# Designing a nanobody against the regulator YhcF

The target is YhcF, a GntR-family DNA-binding transcriptional regulator from Micrococcales.

Target sequence: MGALGLPSEQIAGQLRARILSGGIAAGERVPPVRQLARDLGVATGTVQKAYKQLESEGLLVSRAGGGTRVSAAITAPPVEVLKAARSLAELASGRGLSLDEALAAVRASWPAD

Starting nanobody, numbered sequentially like the target: EVQLVESGGGLVQPGGSLRLSCAASGFSFDAYYMSWVRQAPGKGLEWIGRISSGGSTAYNPSLKSLVTISRDNSKNTLYLQMNSLRAEDTATYYCARLGFLLPSDDPNAMNYWGQGTTVTVSS

All structures and statements about binding here come from prediction, not measurement.

## Round 1

The nanobody's CDR1 substitution p.Gly26Asn is predicted to leave the stability of the complex essentially unchanged. The new amide side chain only grazes target Gln35. The starting design, which cannot itself be placed reliably on the target, remains the incumbent.

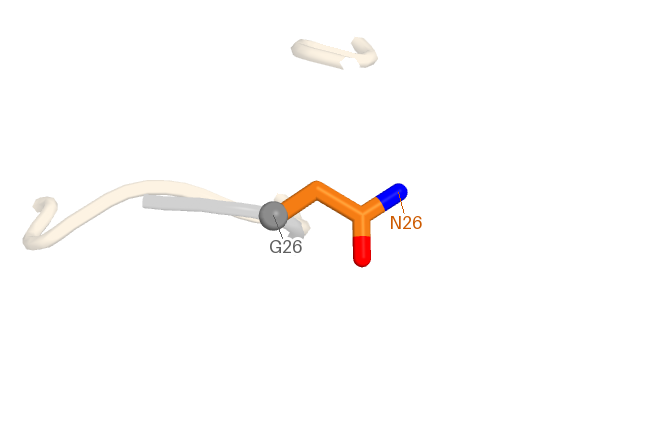
Close-up of p.Gly26Asn, with the old residue gray and the new one orange; target residues, otherwise blue, are too distant to draw. Here and below, any dashes link polar atoms that lie close in one sampled model; the description keeps to bonds found in a majority of the models.

## Round 2

Together, p.Ala31Gly in CDR1, p.Ala58Tyr in CDR2 and p.Phe100Met in CDR3 are predicted to destabilize the complex. They remove a methyl group, add a phenol and exchange a ring for a flexible thioether. Neither design docks convincingly, so contacts cannot explain the difference.

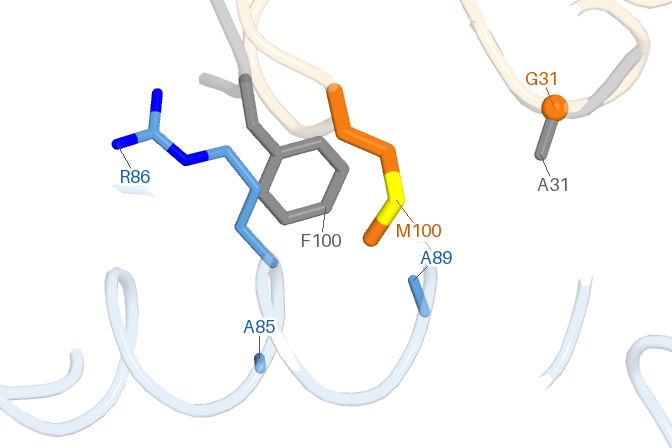
p.Phe100Met and p.Ala31Gly with target Ala85, Arg86 and Ala89, the old binder superposed on the new pose.

## Round 3

Combining p.Gly26Asn and p.Ala31Gly with CDR3's p.Leu98Gly is predicted to destabilize the complex. The new glycines could loosen their loops, but without a dependable pose the cause stays open.

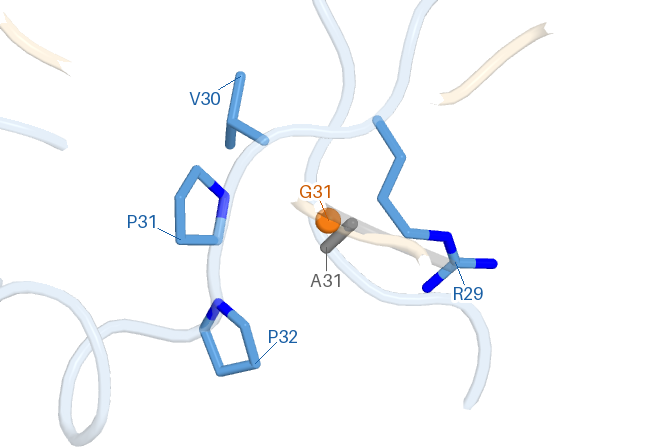
p.Ala31Gly beside target Arg29, Val30, Pro31 and Pro32.

## Round 4

With p.Asp30Phe and p.Tyr32Phe in CDR1 and p.Leu101Phe in CDR3, the prediction is a less stable complex. CDR1 gives up a charge and a hydroxyl, and the more hydrophobic surface finds no definite site.

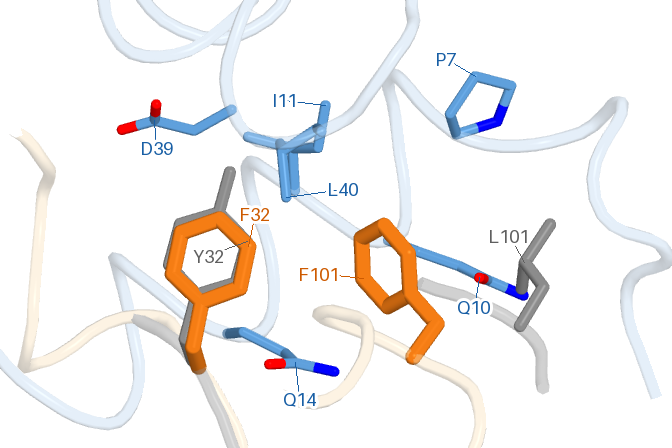
p.Leu101Phe and p.Tyr32Phe with target Ile11, Gln14, Asp39 and Leu40, the old binder superposed on the new pose.

## Round 5

The CDR2 substitutions p.Ser52Lys, p.Ser53Trp and p.Gly54Tyr are predicted to destabilize the complex. Three consecutive small residues become large ones, which may crowd the loop, although the pose is too uncertain to tell.

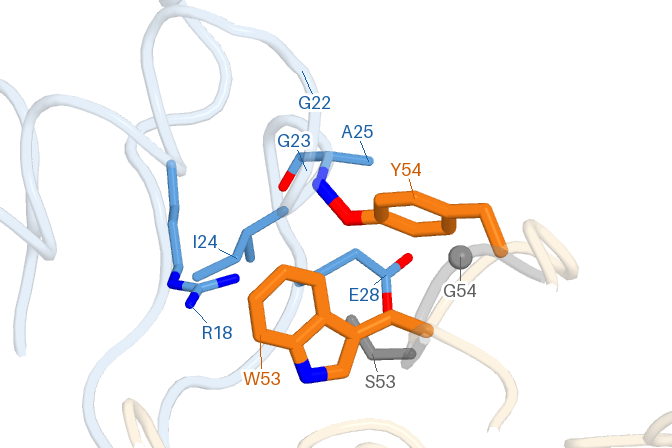
p.Gly54Tyr and p.Ser53Trp with target Arg18, Ile24, Ala25 and Glu28, the old binder superposed on the new pose.

## Round 6

On its own, p.Ala31Asp is predicted to destabilize the complex. A carboxylate apparently suits this CDR1 position less than a methyl does, though there are no trustworthy contacts to show why.

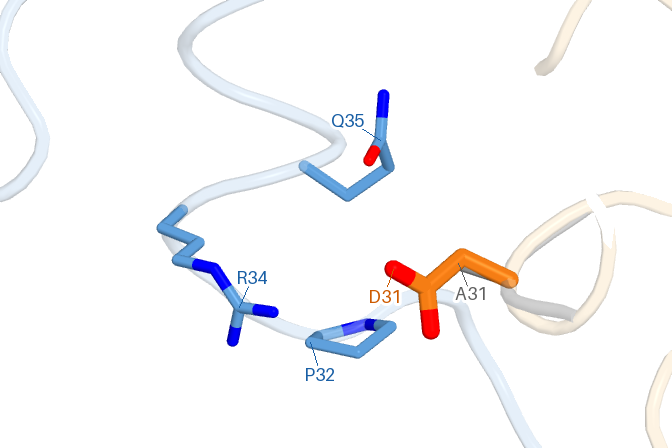
p.Ala31Asp with target Pro32, Arg34 and Gln35, the old binder superposed on the new pose.

## Round 7

Introducing p.Ala31Trp, p.Arg97Asn and p.Leu101Val lowers the predicted stability of the complex. CDR1 gains a bulky indole, while CDR3 loses a positive charge and some hydrophobic reach. The docking remains unresolved, and no substitution can be singled out.

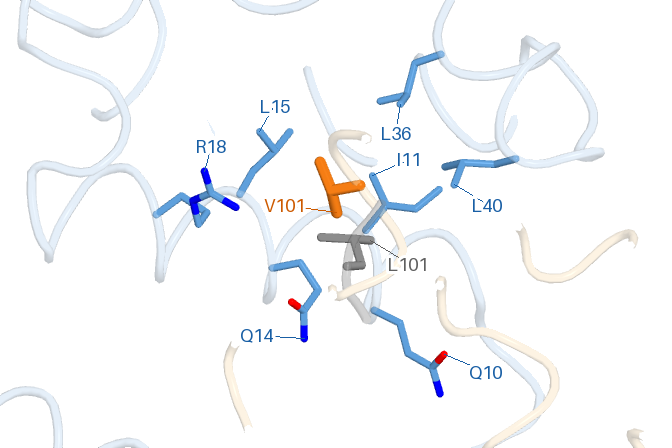
p.Leu101Val among target Ile11, Gln14, Leu15, Leu36 and Leu40.

## Round 8

The set p.Ala31Asp, p.Ala58Tyr and p.Ala109Tyr, which enlarges an alanine in each CDR, is predicted to destabilize the complex. No clear binding mode emerges. The aspartate may contribute, since it is unfavorable alone.

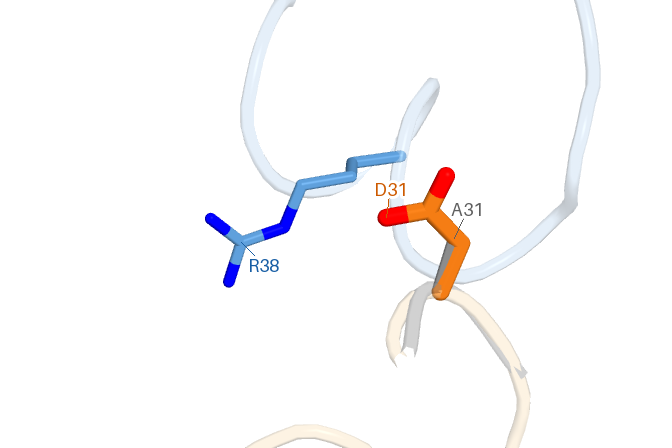
p.Ala31Asp with target Arg38, the old binder superposed on the new pose.

## Round 9

Trimming CDR1 and CDR2 through p.Ala31Gly, p.Tyr32Phe and p.Ser53Ala is predicted to destabilize the complex. A methyl and two hydroxyls disappear, but the placement is too doubtful to identify any lost interaction.

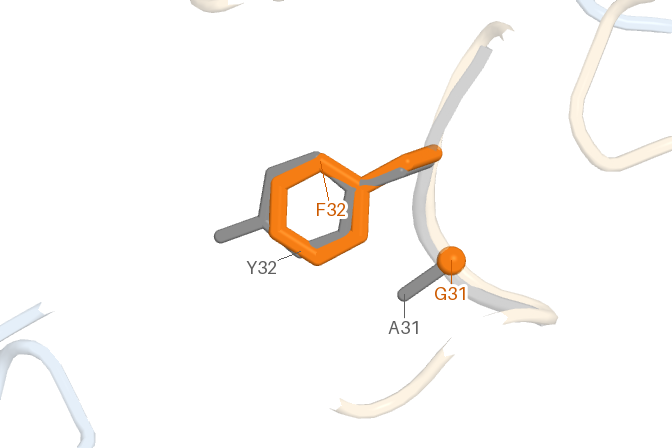
p.Tyr32Phe and p.Ala31Gly, the old binder superposed on the new pose, with no target residue in range.

## Round 10

By itself, p.Tyr32Phe makes no appreciable difference to predicted stability. The phenyl ring rests against target Pro31 and Gln35, suggesting that an aromatic face fits here even without its hydroxyl. The starting design, with tyrosine, is still the incumbent.

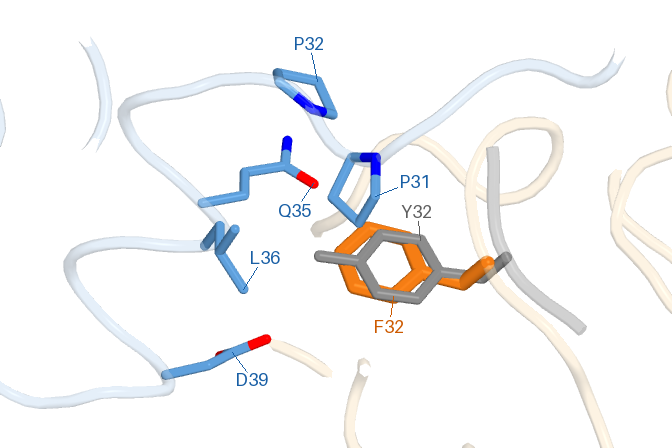
p.Tyr32Phe with target Pro31, Pro32, Gln35, Leu36 and Asp39.

## Round 11

The CDR3 substitutions p.Gly99Asn, p.Phe100Met and p.Leu102Arg are predicted to stabilize the complex, and this variant becomes the incumbent. Unlike its parent, it has an interpretable pose. Binder Met100 lies against target Ile24 and Pro31, a nonpolar patch to which a flexible thioether can plausibly adapt. Binder Arg102 hydrogen-bonds to target Arg18 through its own backbone, so that bond implies no need for a positive charge, and binder Asn99 makes no persistent contact.

Credit belongs to the group, particularly as Met100 also appears in the unfavorable combination of round 2.

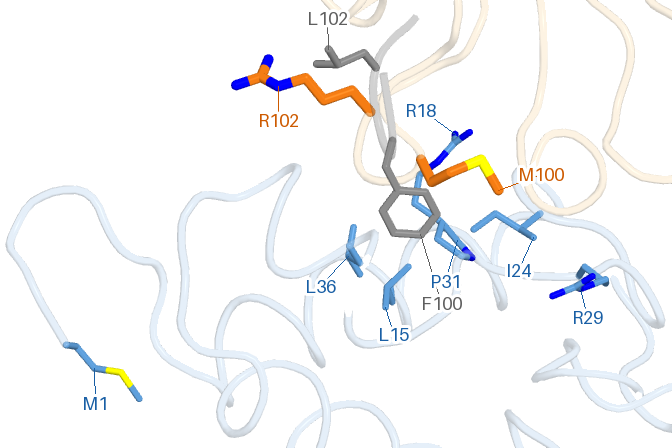
p.Phe100Met and p.Leu102Arg with target Leu15, Arg18, Ile24, Pro31 and Leu36.

## Round 12

Adding p.Ser28Tyr, p.Asp30Tyr and p.Gly54His is predicted to destabilize the complex severely. In the incumbent, CDR1 Ser28 sits against target Pro32, CDR1 Asp30 forms a salt bridge with target Arg29, and CDR2 Gly54 brushes target Glu28. The variant no longer docks reliably. Removing the carboxylate while putting rings where small residues approach the target is a likely cause.

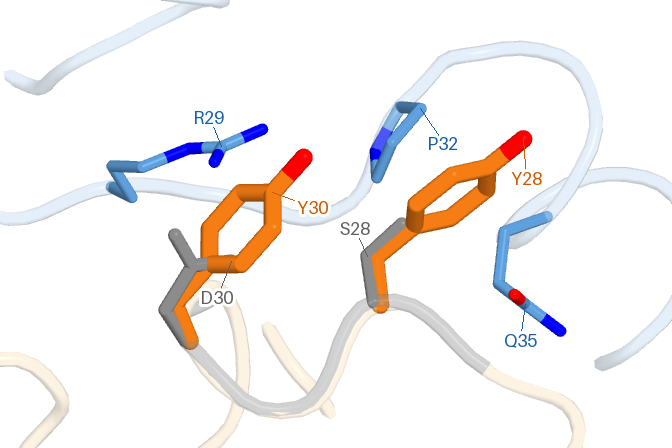
p.Ser28Tyr and p.Asp30Tyr superposed on the incumbent's pose, with target Arg29, Pro32 and Gln35.

## Round 13

The single substitution p.Ala31Gly is predicted to destabilize the complex. Binder Ala31 nestles against target Arg29, whereas glycine only skims target Arg29, Val30 and Pro31. In this background, the methyl seems to supply useful packing.

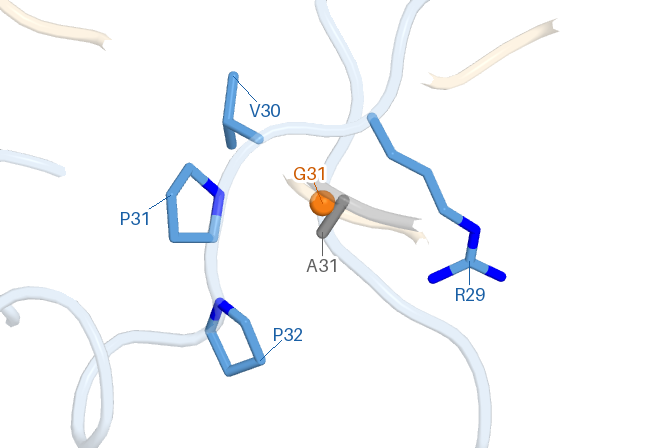
p.Ala31Gly next to target Arg29, Val30, Pro31 and Pro32.

## Round 14

Changing CDR3 by p.Met100Trp, p.Arg102Asp and p.Pro103Met is predicted to destabilize the complex. The incumbent has Met100 on target Ile24 and Pro31, the Arg102 backbone bonded to target Arg18, and Pro103 just reaching target Arg18 and Arg86. The variant's placement is uncertain. The indole may fit the patch poorly, or losing proline may relax the loop; an acid at the position next to target Arg18 does not rescue the combination.

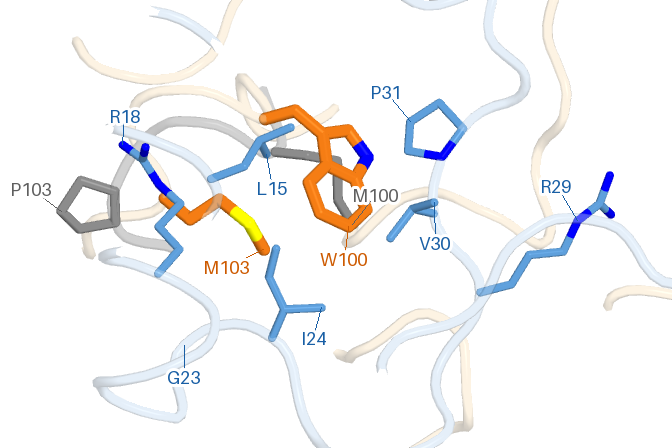
p.Met100Trp and p.Pro103Met with target Arg18, Gly23, Ile24 and Pro31.

## Round 15

Together, p.Ala31Gly, p.Ala58Tyr and p.Ala109Tyr are predicted to stabilize the complex, and all three pass into the incumbent. Binder position 31 again trades its packing against target Arg29 for glancing contacts, and neither tyrosine engages the target consistently, any more than the alanines do.

The gains lie elsewhere: binder Ser52, Ser53 and Pro103 now press against target Glu28, Arg29 and Arg18, respectively, while binder Arg102 loses its backbone hydrogen bond. Since p.Ala31Gly alone is unfavorable in the same background, one or both tyrosines probably help indirectly, perhaps by adjusting how the loops sit.

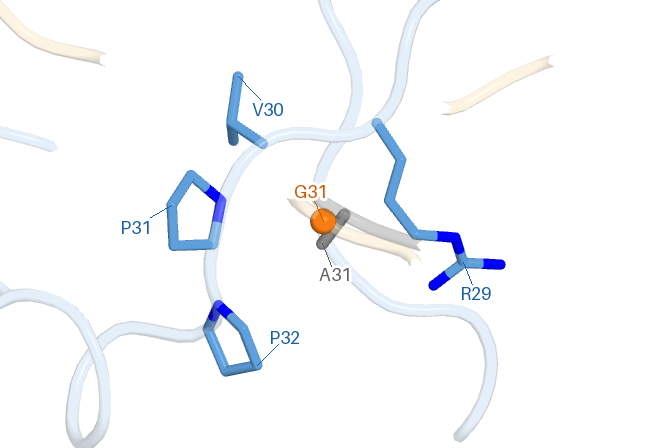
p.Ala31Gly alongside target Arg29, Val30, Pro31 and Pro32.

## Round 16

For p.Gly31Ser, p.Met100Phe and p.Arg102Pro, the prediction is a strongly destabilized complex. The incumbent's Gly31 touches the target only lightly, as does its Arg102 at target Gln14 and Arg18, but Met100 is seated on target Ile24 and Pro31. No dependable pose survives. A rigid phenyl may fit that patch less well, and proline could distort the CDR3 backbone; the effects cannot be separated.

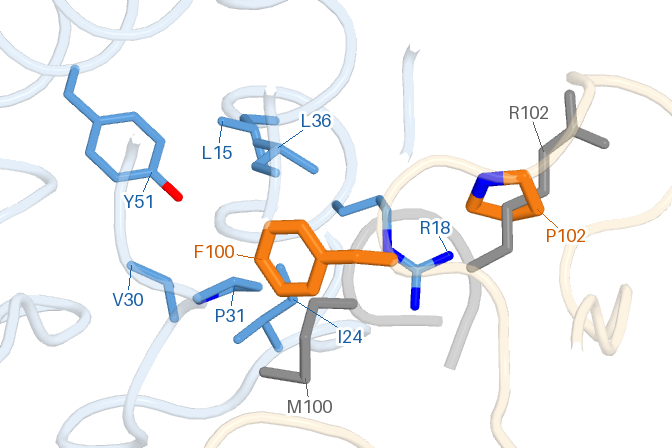
p.Met100Phe and p.Arg102Pro with target Leu15, Arg18, Ile24 and Pro31.

## Round 17

The substitutions p.Gly31Leu, p.Ser52His and p.Pro103Asn are predicted to destabilize the complex greatly. In the incumbent, Ser52 touches and hydrogen-bonds to target Glu28, Pro103 leans on target Arg18 and Gly23, and Gly31 borders the target's Arg29–Pro31 stretch. The variant has no settled orientation. Histidine may be unable to reproduce the short hydroxyl's geometry, leucine may crowd the target loop, and asparagine lacks proline's rigid ring.

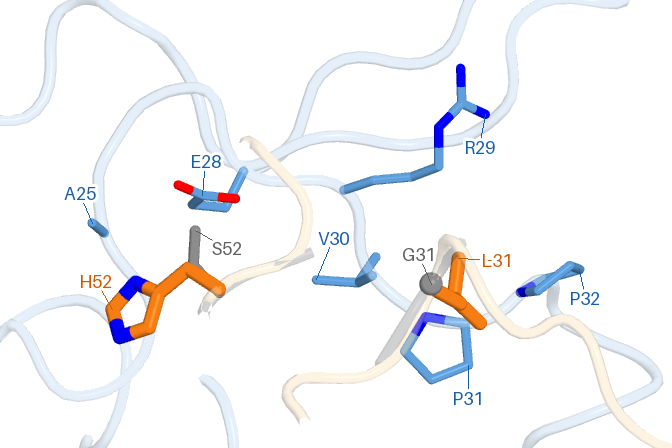
p.Gly31Leu and p.Ser52His superposed on the incumbent's pose, with target Ala25, Glu28, Arg29 and Pro31.

## Round 18

With p.Ser28Phe, p.Gly54Asn and p.Arg97Asn, predicted stability falls sharply. The incumbent's Arg97 forms a salt bridge with target Asp39, which a short, neutral asparagine cannot replace. Its Ser28 contacts target Pro32, and the backbones of its Ser28 and Gly54 hydrogen-bond to target Gln35 and Glu28, respectively. Larger side chains could disturb these close approaches, though the variant cannot be positioned well enough to confirm it.

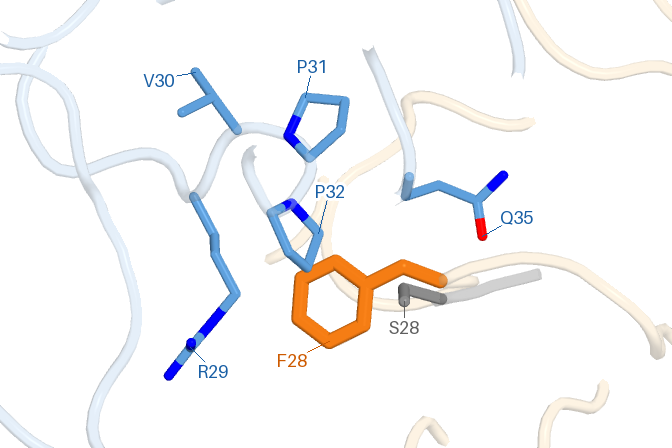
p.Ser28Phe superposed on the incumbent's pose, with target Arg29, Pro31, Pro32 and Gln35.

## Round 19

On its own, p.Leu98Gly is predicted to stabilize the complex, giving a new incumbent. The CDR3 leucine has no lasting target contact, and glycine only just reaches target Asp39. Its neighbor Asn99, however, now settles against target Asp39 and Leu40. In exchange, the binder loses Ser28's backbone bond to target Gln35 and the packing of Ser52 and Pro103 against target Glu28 and Arg18.

Glycine may let CDR3 fit more closely against the target helix. That benefit could depend on context, since the same substitution belongs to the unfavorable set in round 3, which lacks Asn99.

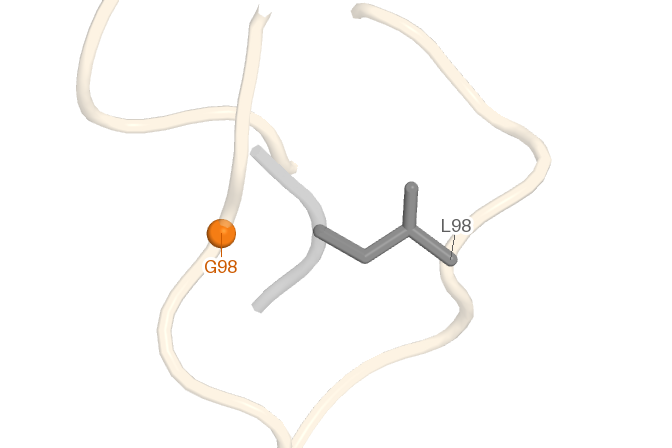
Close-up of p.Leu98Gly, with no target residue near enough to draw.

## The final design

The best design overall carries p.Ala31Gly, p.Ala58Tyr, p.Leu98Gly, p.Gly99Asn, p.Phe100Met, p.Leu102Arg and p.Ala109Tyr. It is predicted to form a far more stable complex than the starting design, with moderate confidence in the modelled interface.

Final sequence: EVQLVESGGGLVQPGGSLRLSCAASGFSFDGYYMSWVRQAPGKGLEWIGRISSGGSTYYNPSLKSLVTISRDNSKNTLYLQMNSLRAEDTATYYCARGNMLRPSDDPNYMNYWGQGTTVTVSS

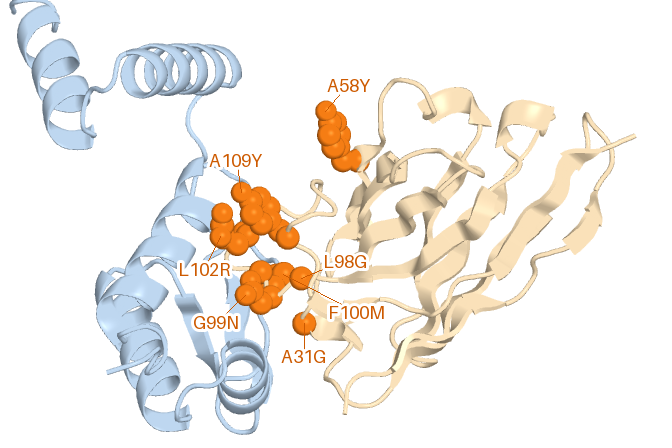
The whole final complex, with the target pale blue, the binder pale orange and side chains that differ from the start as orange spheres.

## What this target wants from a binder

The predictions favor nonpolar packing supported by complementary charges. In CDR3, flexible Met100 covers target Ile24 and Pro31, aliphatic Leu101 meets target Gln14, Leu15 and Leu40, and Asn99 rests on target Asp39 and Leu40 when glycine precedes it. CDR1 supplies aromatics: Phe27 against target Gln35, Tyr32 against target Pro31 and Gln35, and Tyr33 against target Ile24 and Glu28. These tyrosines also hydrogen-bond to target Asp39 and the Ala25 backbone, respectively.

The favored designs keep an acid at binder position 30 for target Arg29 and a base at 97 for target Asp39. They stay small at binder positions 28, 31 and 52–54, where the CDR2 serines and glycine backbone hydrogen-bond to target Glu28. Tyrosines at binder positions 58 and 109 are favored as a pair, apparently indirectly.

The predictions argue against bulk at those small positions, aspartate at 31, loss of either salt bridge and aromatic replacements for Met100. Most of these warnings come from grouped substitutions, so they are firmer for the combinations than for any one residue.